Student: The target is the Thoeris protein ThsB TIR-like domain-containing protein from Eudoraea sp.

Target sequence: MNLFVCFRSVDEYEGMQVINRLKASCNSSLVILEEAGQNLEWKKSVFDKISSAHFVVFLLGETTFKSEHIRWEYNKAVALNKTIIGIKLSGVSEASLLSLKEYSVFDNVDESLEHILTVVKPYAKIAI

Starting minibinder sequence: MPLSPKEIREFFEELARAYKKGEMSPEEIIDLIRRQGLDPQEEVYLFGSVNPEVRPLAEELVKSGLLKKLDL

Backbone model:
Amino acid sequence: MNLFVCFRSVDEYEGMQVINRLKASCNSSLVILEEAGQNLEWKKSVFDKISSAHFVVFLLGETTFKSEHIRWEYNKAVALNKTIIGIKLSGVSEASLLSLKEYSVFDNVDESLEHILTVVKPYAKIAI
Amino acid sequence: MPLSPKEIREFFEELARAYKKGEMSPEEIIDLIRRQGLDPQEEVYLFGSVNPEVRPLAEELVKSGLLKKLDL
């Protein structure tokens, strides 16, 4: 199972704690996006990772969707019809919540894991 | 109104179908993409790389010289 995790670098401290918990529980590939160049090579690399992800996870802080990079990732995840979820960070703003209002947003990483593992179970019984 | 992210995939698939049917030229397709406020080089390249329906359009636009071939 592949997770693509999006967060702003200003949220890195709390974001890394969430990412480590996700890694420990999901046996998943995580892609952390730092502020990167606008070149097409970088965008292609990120786009491919979003395209292969089973879940695209947004860590919602105070200013998450003020980032052009986060908005670009969100728009591509929507265009690729990916499963999108949010996880609240301690400083989450109403603006960040509104940006993801159409999707499931969890109060903490453990609630998100309960959801992720529930969604995967129906598909996993075909493989095993 | 500009296309929403949800509409972008279907938009490119429709353009690919119109090209395949001979209903639109490569130049008309590029113009339509630009009128949506989109960069044809970025959008067609990215979606053509993962969407088999869009890929033939992406290849034709490169062959016709309207898009640059990118070796990434």

All structures here are computed, and every verdict on binding comes from a prediction, not a measurement.

In the first trial, does the binder mutation P5Q improve binding to the target?

Tutor: No, it's predicted to be roughly neutral. Proline, in the binder's first helix, rests against the target's N75 and V78, and glutamine does the same. The starting design remains the template, the best design so far, on which the next mutation is made.

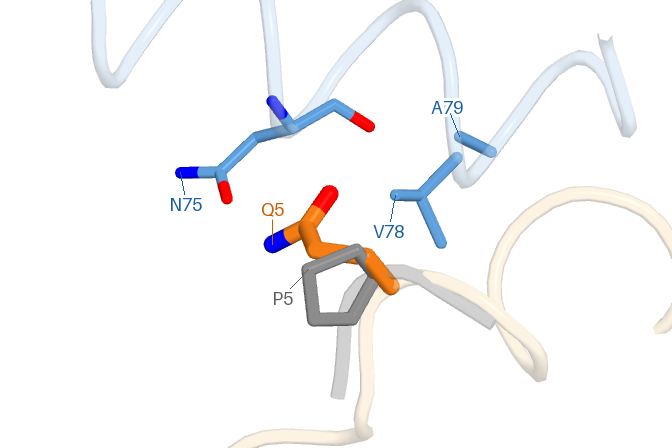
P5Q near target N75, V78 and A79, with the old side chain in gray, the new one in orange and target residues in blue. Dashes in these pictures mark polar contacts in a single prediction; the text follows the consensus of the predictions, so the two can differ.

Student: Is Y45F/L72F likely to hurt the interaction?

Tutor: No, the prediction is that it helps. Binder position 45, in the third helix, loses its hydroxyl but still lies against target L40 and K44. In the binder's terminal loop, F72 keeps leucine's contacts with target E41 and K44 and also reaches L40. More hydrophobic surface may suit L40 and the hydrocarbon stem of K44, though this trial cannot divide the credit. Both mutations enter the template.

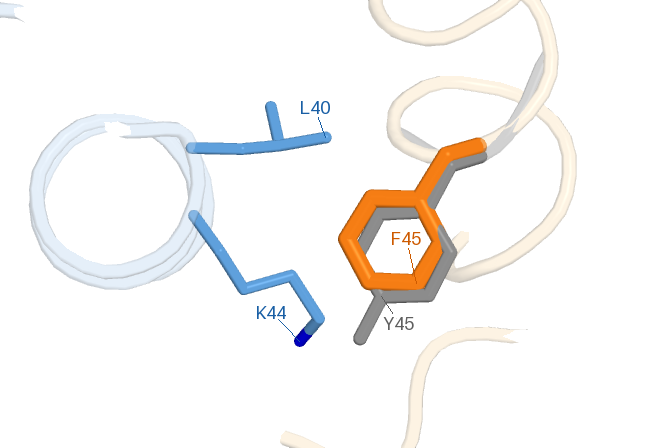
Y45F beside target L40 and K44.

Student: Is this binder improved by E43R?

Tutor: It appears not; predicted binding worsens greatly. The binder's E43 forms a salt bridge with target K76, whereas the arginine variant cannot be placed reliably on the target. Presumably an attraction has become a repulsion between positive charges. The template keeps E43.

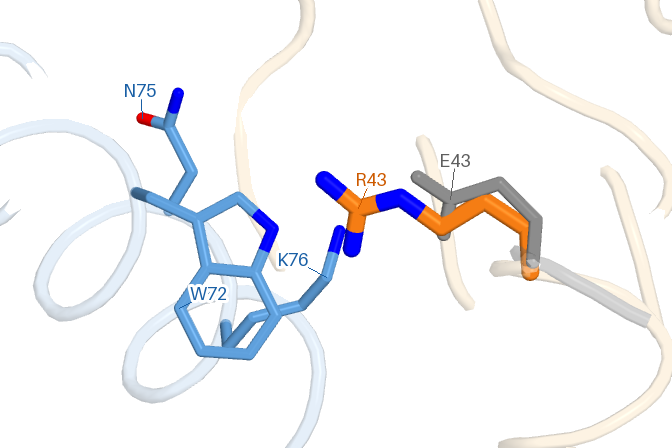
E43R laid onto the earlier design's pose, with target W72, N75 and K76.

Student: Is binding diminished in the F45A variant?

Tutor: Yes, sharply diminished in the prediction. The binder's ring covers target L40 and K44, while alanine makes no lasting contact. A methyl group seems too short to reach that surface, so F45 stays.

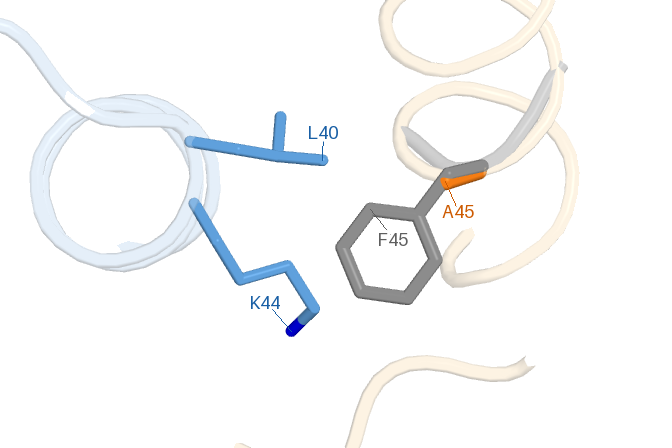
F45A with target L40 and K44.

Student: Does the S49D variant bind more tightly than the template?

Tutor: No; modelled binding is weaker. Like serine, aspartate touches target K44, and it adds a salt bridge there. But it also sits near the target's negative D48, and binder L46 loses contact with target L40. These costs may outweigh the new bridge, which is why a charge must be judged against all its neighbours. S49 stays.

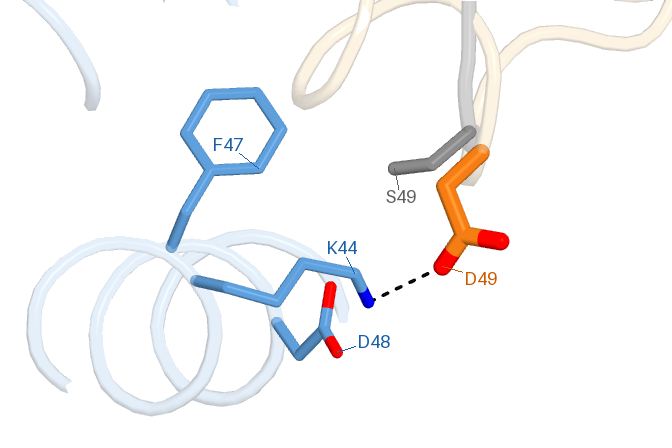
S49D among target K44, F47 and D48.

Student: Does E43H improve binding?

Tutor: No, it makes predicted binding much worse, and no dependable bound arrangement emerges. Histidine is mostly uncharged, so it probably cannot replace glutamate's salt bridge to target K76. This suggests that losing the negative charge is costly even without reversing it.

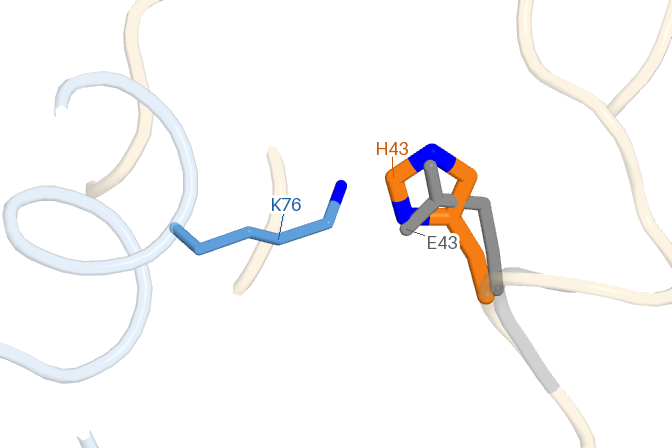
E43H laid onto the earlier design's pose, next to target K76.

Student: Would you expect E42R to hurt the interaction?

Tutor: Yes, it is expected to hurt badly. The binder's E42 lies against target L40 and K43, forms a salt bridge with that lysine and hydrogen-bonds to target W72. With arginine, the binder's placement becomes uncertain. The likely reason is that arginine would repel K43 and cannot accept a hydrogen bond from tryptophan through its side chain. E42 stays.

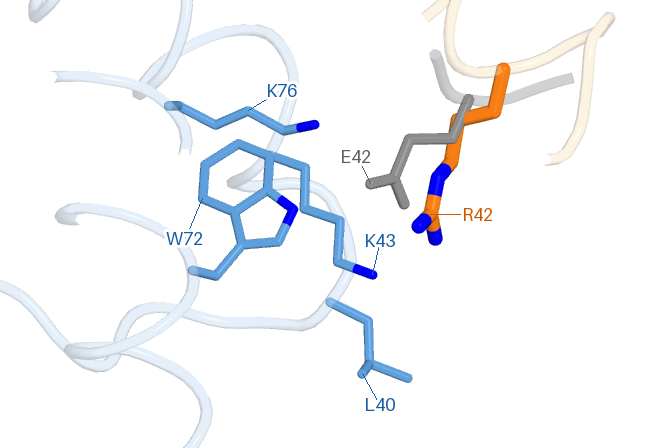
E42R with target L40, K43, W72 and K76.

Student: Is the binder improved by L46D?

Tutor: It appears not; computed binding falls steeply. The binder's L46 nestles among target L40, K44, F47 and W72, and the aspartate variant finds no convincing fit. Burying a charge in this largely hydrophobic site would strip away its water while giving up leucine's packing. The template keeps L46.

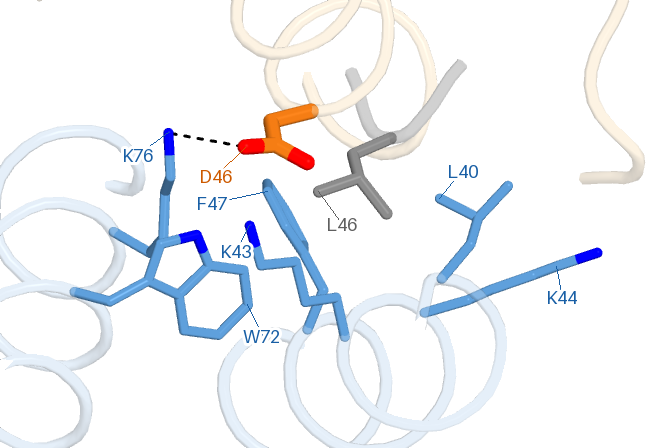
L46D amid target L40, K43, K44, F47, W72 and K76.

Student: Is binding diminished with L70K?

Tutor: Yes, predicted binding is greatly diminished. Either side chain at this binder loop position touches target L40, but elsewhere binder L46 loses target L40 and binder F47 loses target L80. A charged residue may be a poor partner for L40, although the contacts alone don't explain so large a drop. L70 stays.

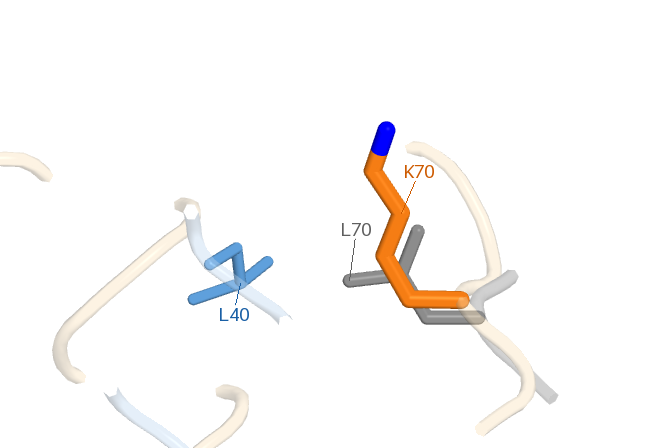
L70K beside target L40.

Student: Does the R9P variant bind more tightly than the template?

Tutor: Yes, it is predicted to bind more tightly. In the binder's first helix, arginine only grazes target A79 and N81, whereas proline settles against A79. Other contacts disappear: binder I8 with target A79, binder L46 with target L40, and binder F47 with target L80. Proline often disrupts helices, but near the start of this one it may be tolerated and offer a compact nonpolar contact. R9P joins the template.

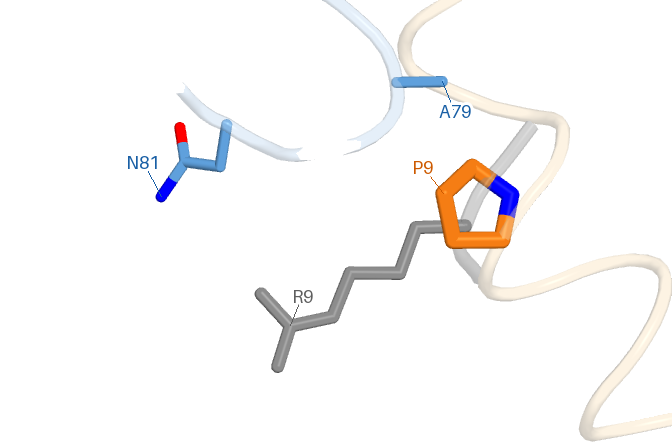
R9P near target A79 and N81.

Student: Does F45V improve binding?

Tutor: No, it makes modelled binding far worse. Valine fails to hold the ring's contacts with target L40 and K44, and binder F72 also comes away from L40. A new salt bridge from binder E42 to target K76 does not compensate. As with alanine, being hydrophobic seems insufficient without reach, so F45 remains.

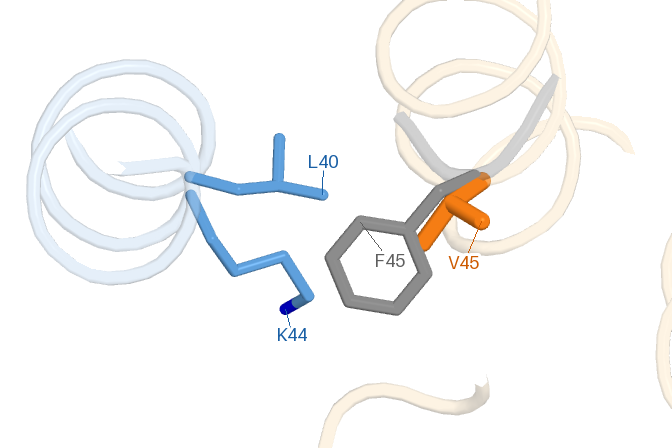
F45V with target L40 and K44.

Student: Is P56A likely to harm the interaction?

Tutor: No, it should actually help, according to the prediction. Neither residue at this position in the binder's fourth helix keeps any contact with the target, so the contacts don't explain the gain. Alanine favors helices and might act through the binder's own fold, but that is conjecture. P56A is carried into the template.

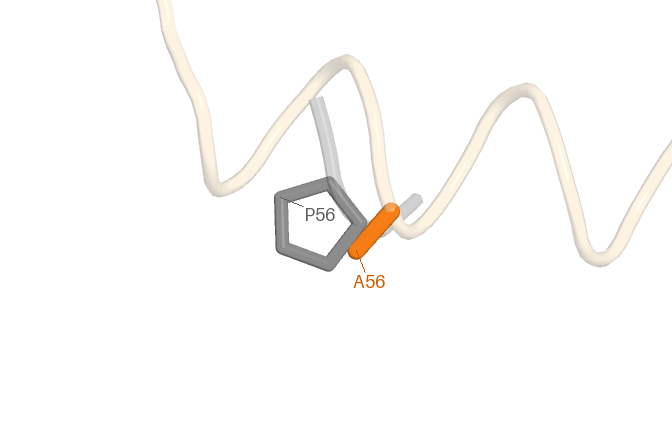
P56A, with no target residue close enough to be drawn.

Student: Is the binder improved by S49Q/L70K?

Tutor: It appears not; predicted binding is much weaker. In this template, binder S49 only brushes target K44, F47 and D48. Glutamine leans on K44 and hydrogen-bonds to its backbone, and binder L46 gains contact with target K43. However, binder position 70 lets go of target L40, and binder F45 loses target K44. L70K is harmful alone in an earlier trial, making it the natural suspect, but the effect of S49Q is not isolated. Neither is kept.

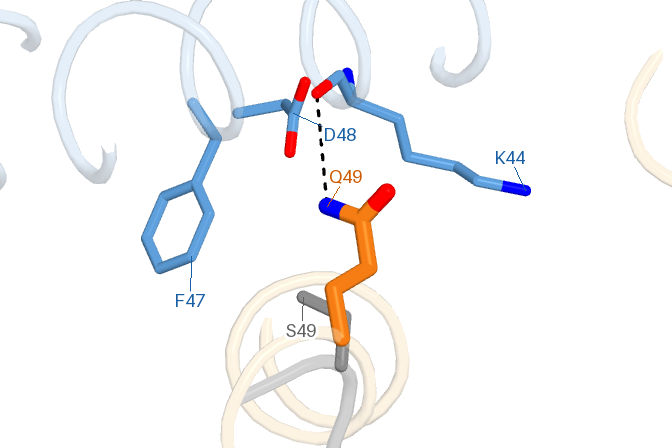
S49Q among target K44, F47 and D48.

Student: Is binding diminished in the P9R/F72L variant?

Tutor: Yes, heavily diminished in the prediction. Both mutations restore starting residues. Binder position 9 trades proline's contact with target A79 for arginine's glancing touches on A79, L80 and N81. At binder position 72, phenylalanine rests on target K44, while leucine lies against L40 and E41 instead. The result fits the earlier gains, without showing how much each reversal costs. P9 and F72 stay.

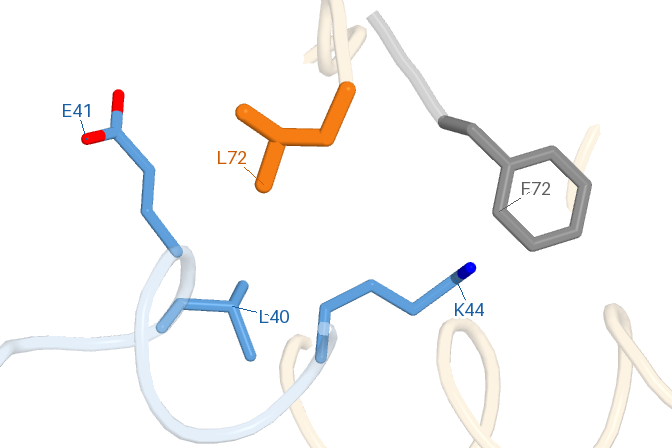
F72L with target L40, E41 and K44, the old binder laid onto the new pose.

Student: Does the K6N/L46T variant bind more tightly than the template?

Tutor: No; computed binding is far weaker. Binder position 6 only skims target V78 and A79 with either residue. Binder L46 touches target K44, F47 and W72, but threonine retains just F47, and binder F72 loses target K44. Binder E42 gains packing against target W72 and binder S49 a hydrogen bond to target D48, without making up the loss. The smaller, more polar threonine is the likelier cause, though the two mutations are not separated. The template is unchanged.

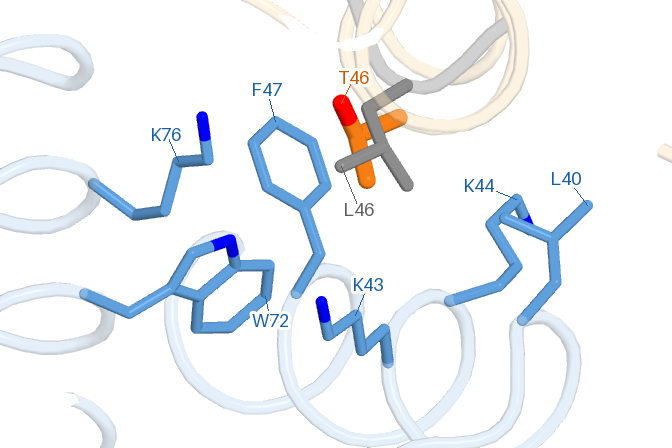
L46T amid target L40, K43, K44, F47, W72 and K76.

Student: Does E43L improve binding?

Tutor: No, it makes predicted binding much worse, leaving no trustworthy model of the complex. Leucine cannot form glutamate's salt bridge with target K76. Arginine, histidine and leucine differ widely but all lack a negative charge, which points to that charge as the important feature. E43 stays.

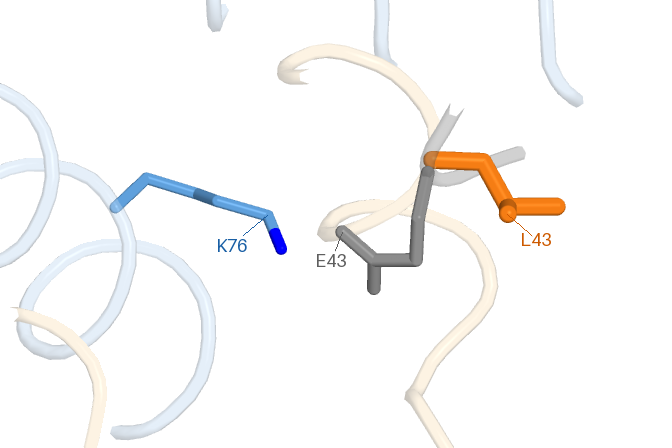
E43L laid onto the earlier design's pose, next to target K76.

Student: Is F45Y likely to hurt the interaction?

Tutor: Yes, it is predicted to hurt, though less than alanine or valine. Tyrosine keeps the contacts with target L40 and K44, while binder F72 loses K44. An aromatic ring seems to supply the reach, and the hydroxyl may be unwelcome on this nonpolar patch or may disturb neighbouring packing. This trial isolates a benefit of F45 over tyrosine in the present template, which keeps it.

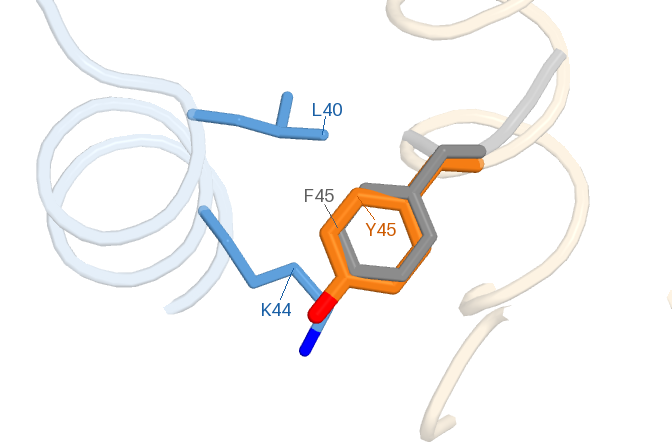
F45Y beside target L40 and K44.

Student: Which design is best overall?

Tutor: The one carrying R9P/Y45F/P56A/L72F. It is predicted to bind far better than the starting design, and its interface is modelled with confidence.

Final sequence: MPLSPKEIPEFFEELARAYKKGEMSPEEIIDLIRRQGLDPQEEVFLFGSVNPEVRALAEELVKSGLLKKLDF

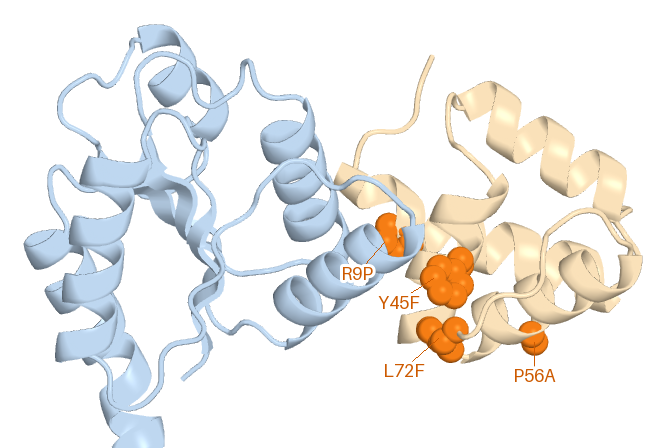
The final complex, with the target in pale blue, the binder in pale orange and the side chains that differ from the start as orange spheres.

Student: What does this target want from a binder?

Tutor: The predictions favor a third helix that pairs acidic residues with bulky hydrophobic ones. Binder E42 meets target K43 and W72, and binder E43 meets target K76. Phenylalanine at binder position 45 covers target L40 and K44, and leucine at 46 fits against target K44, F47 and W72. The binder's F47 and V50 also touch the target's F47, though no trial varies them.

Around that core, the predictions favor hydrophobic loop residues, with binder L70 on target L40 and binder F72 on target K44, although F72 is never tested alone. They also prefer proline at binder position 9, against target A79, and alanine at 56, away from the interface, while position 5 accepts proline or glutamine.

On the binder, they argue against replacing E43 with a neutral or positive residue, reversing the charge of E42, shrinking F45 or adding a hydroxyl to it, making 46 small and polar, putting lysine at 70, or placing aspartate at 49, close to the target's D48.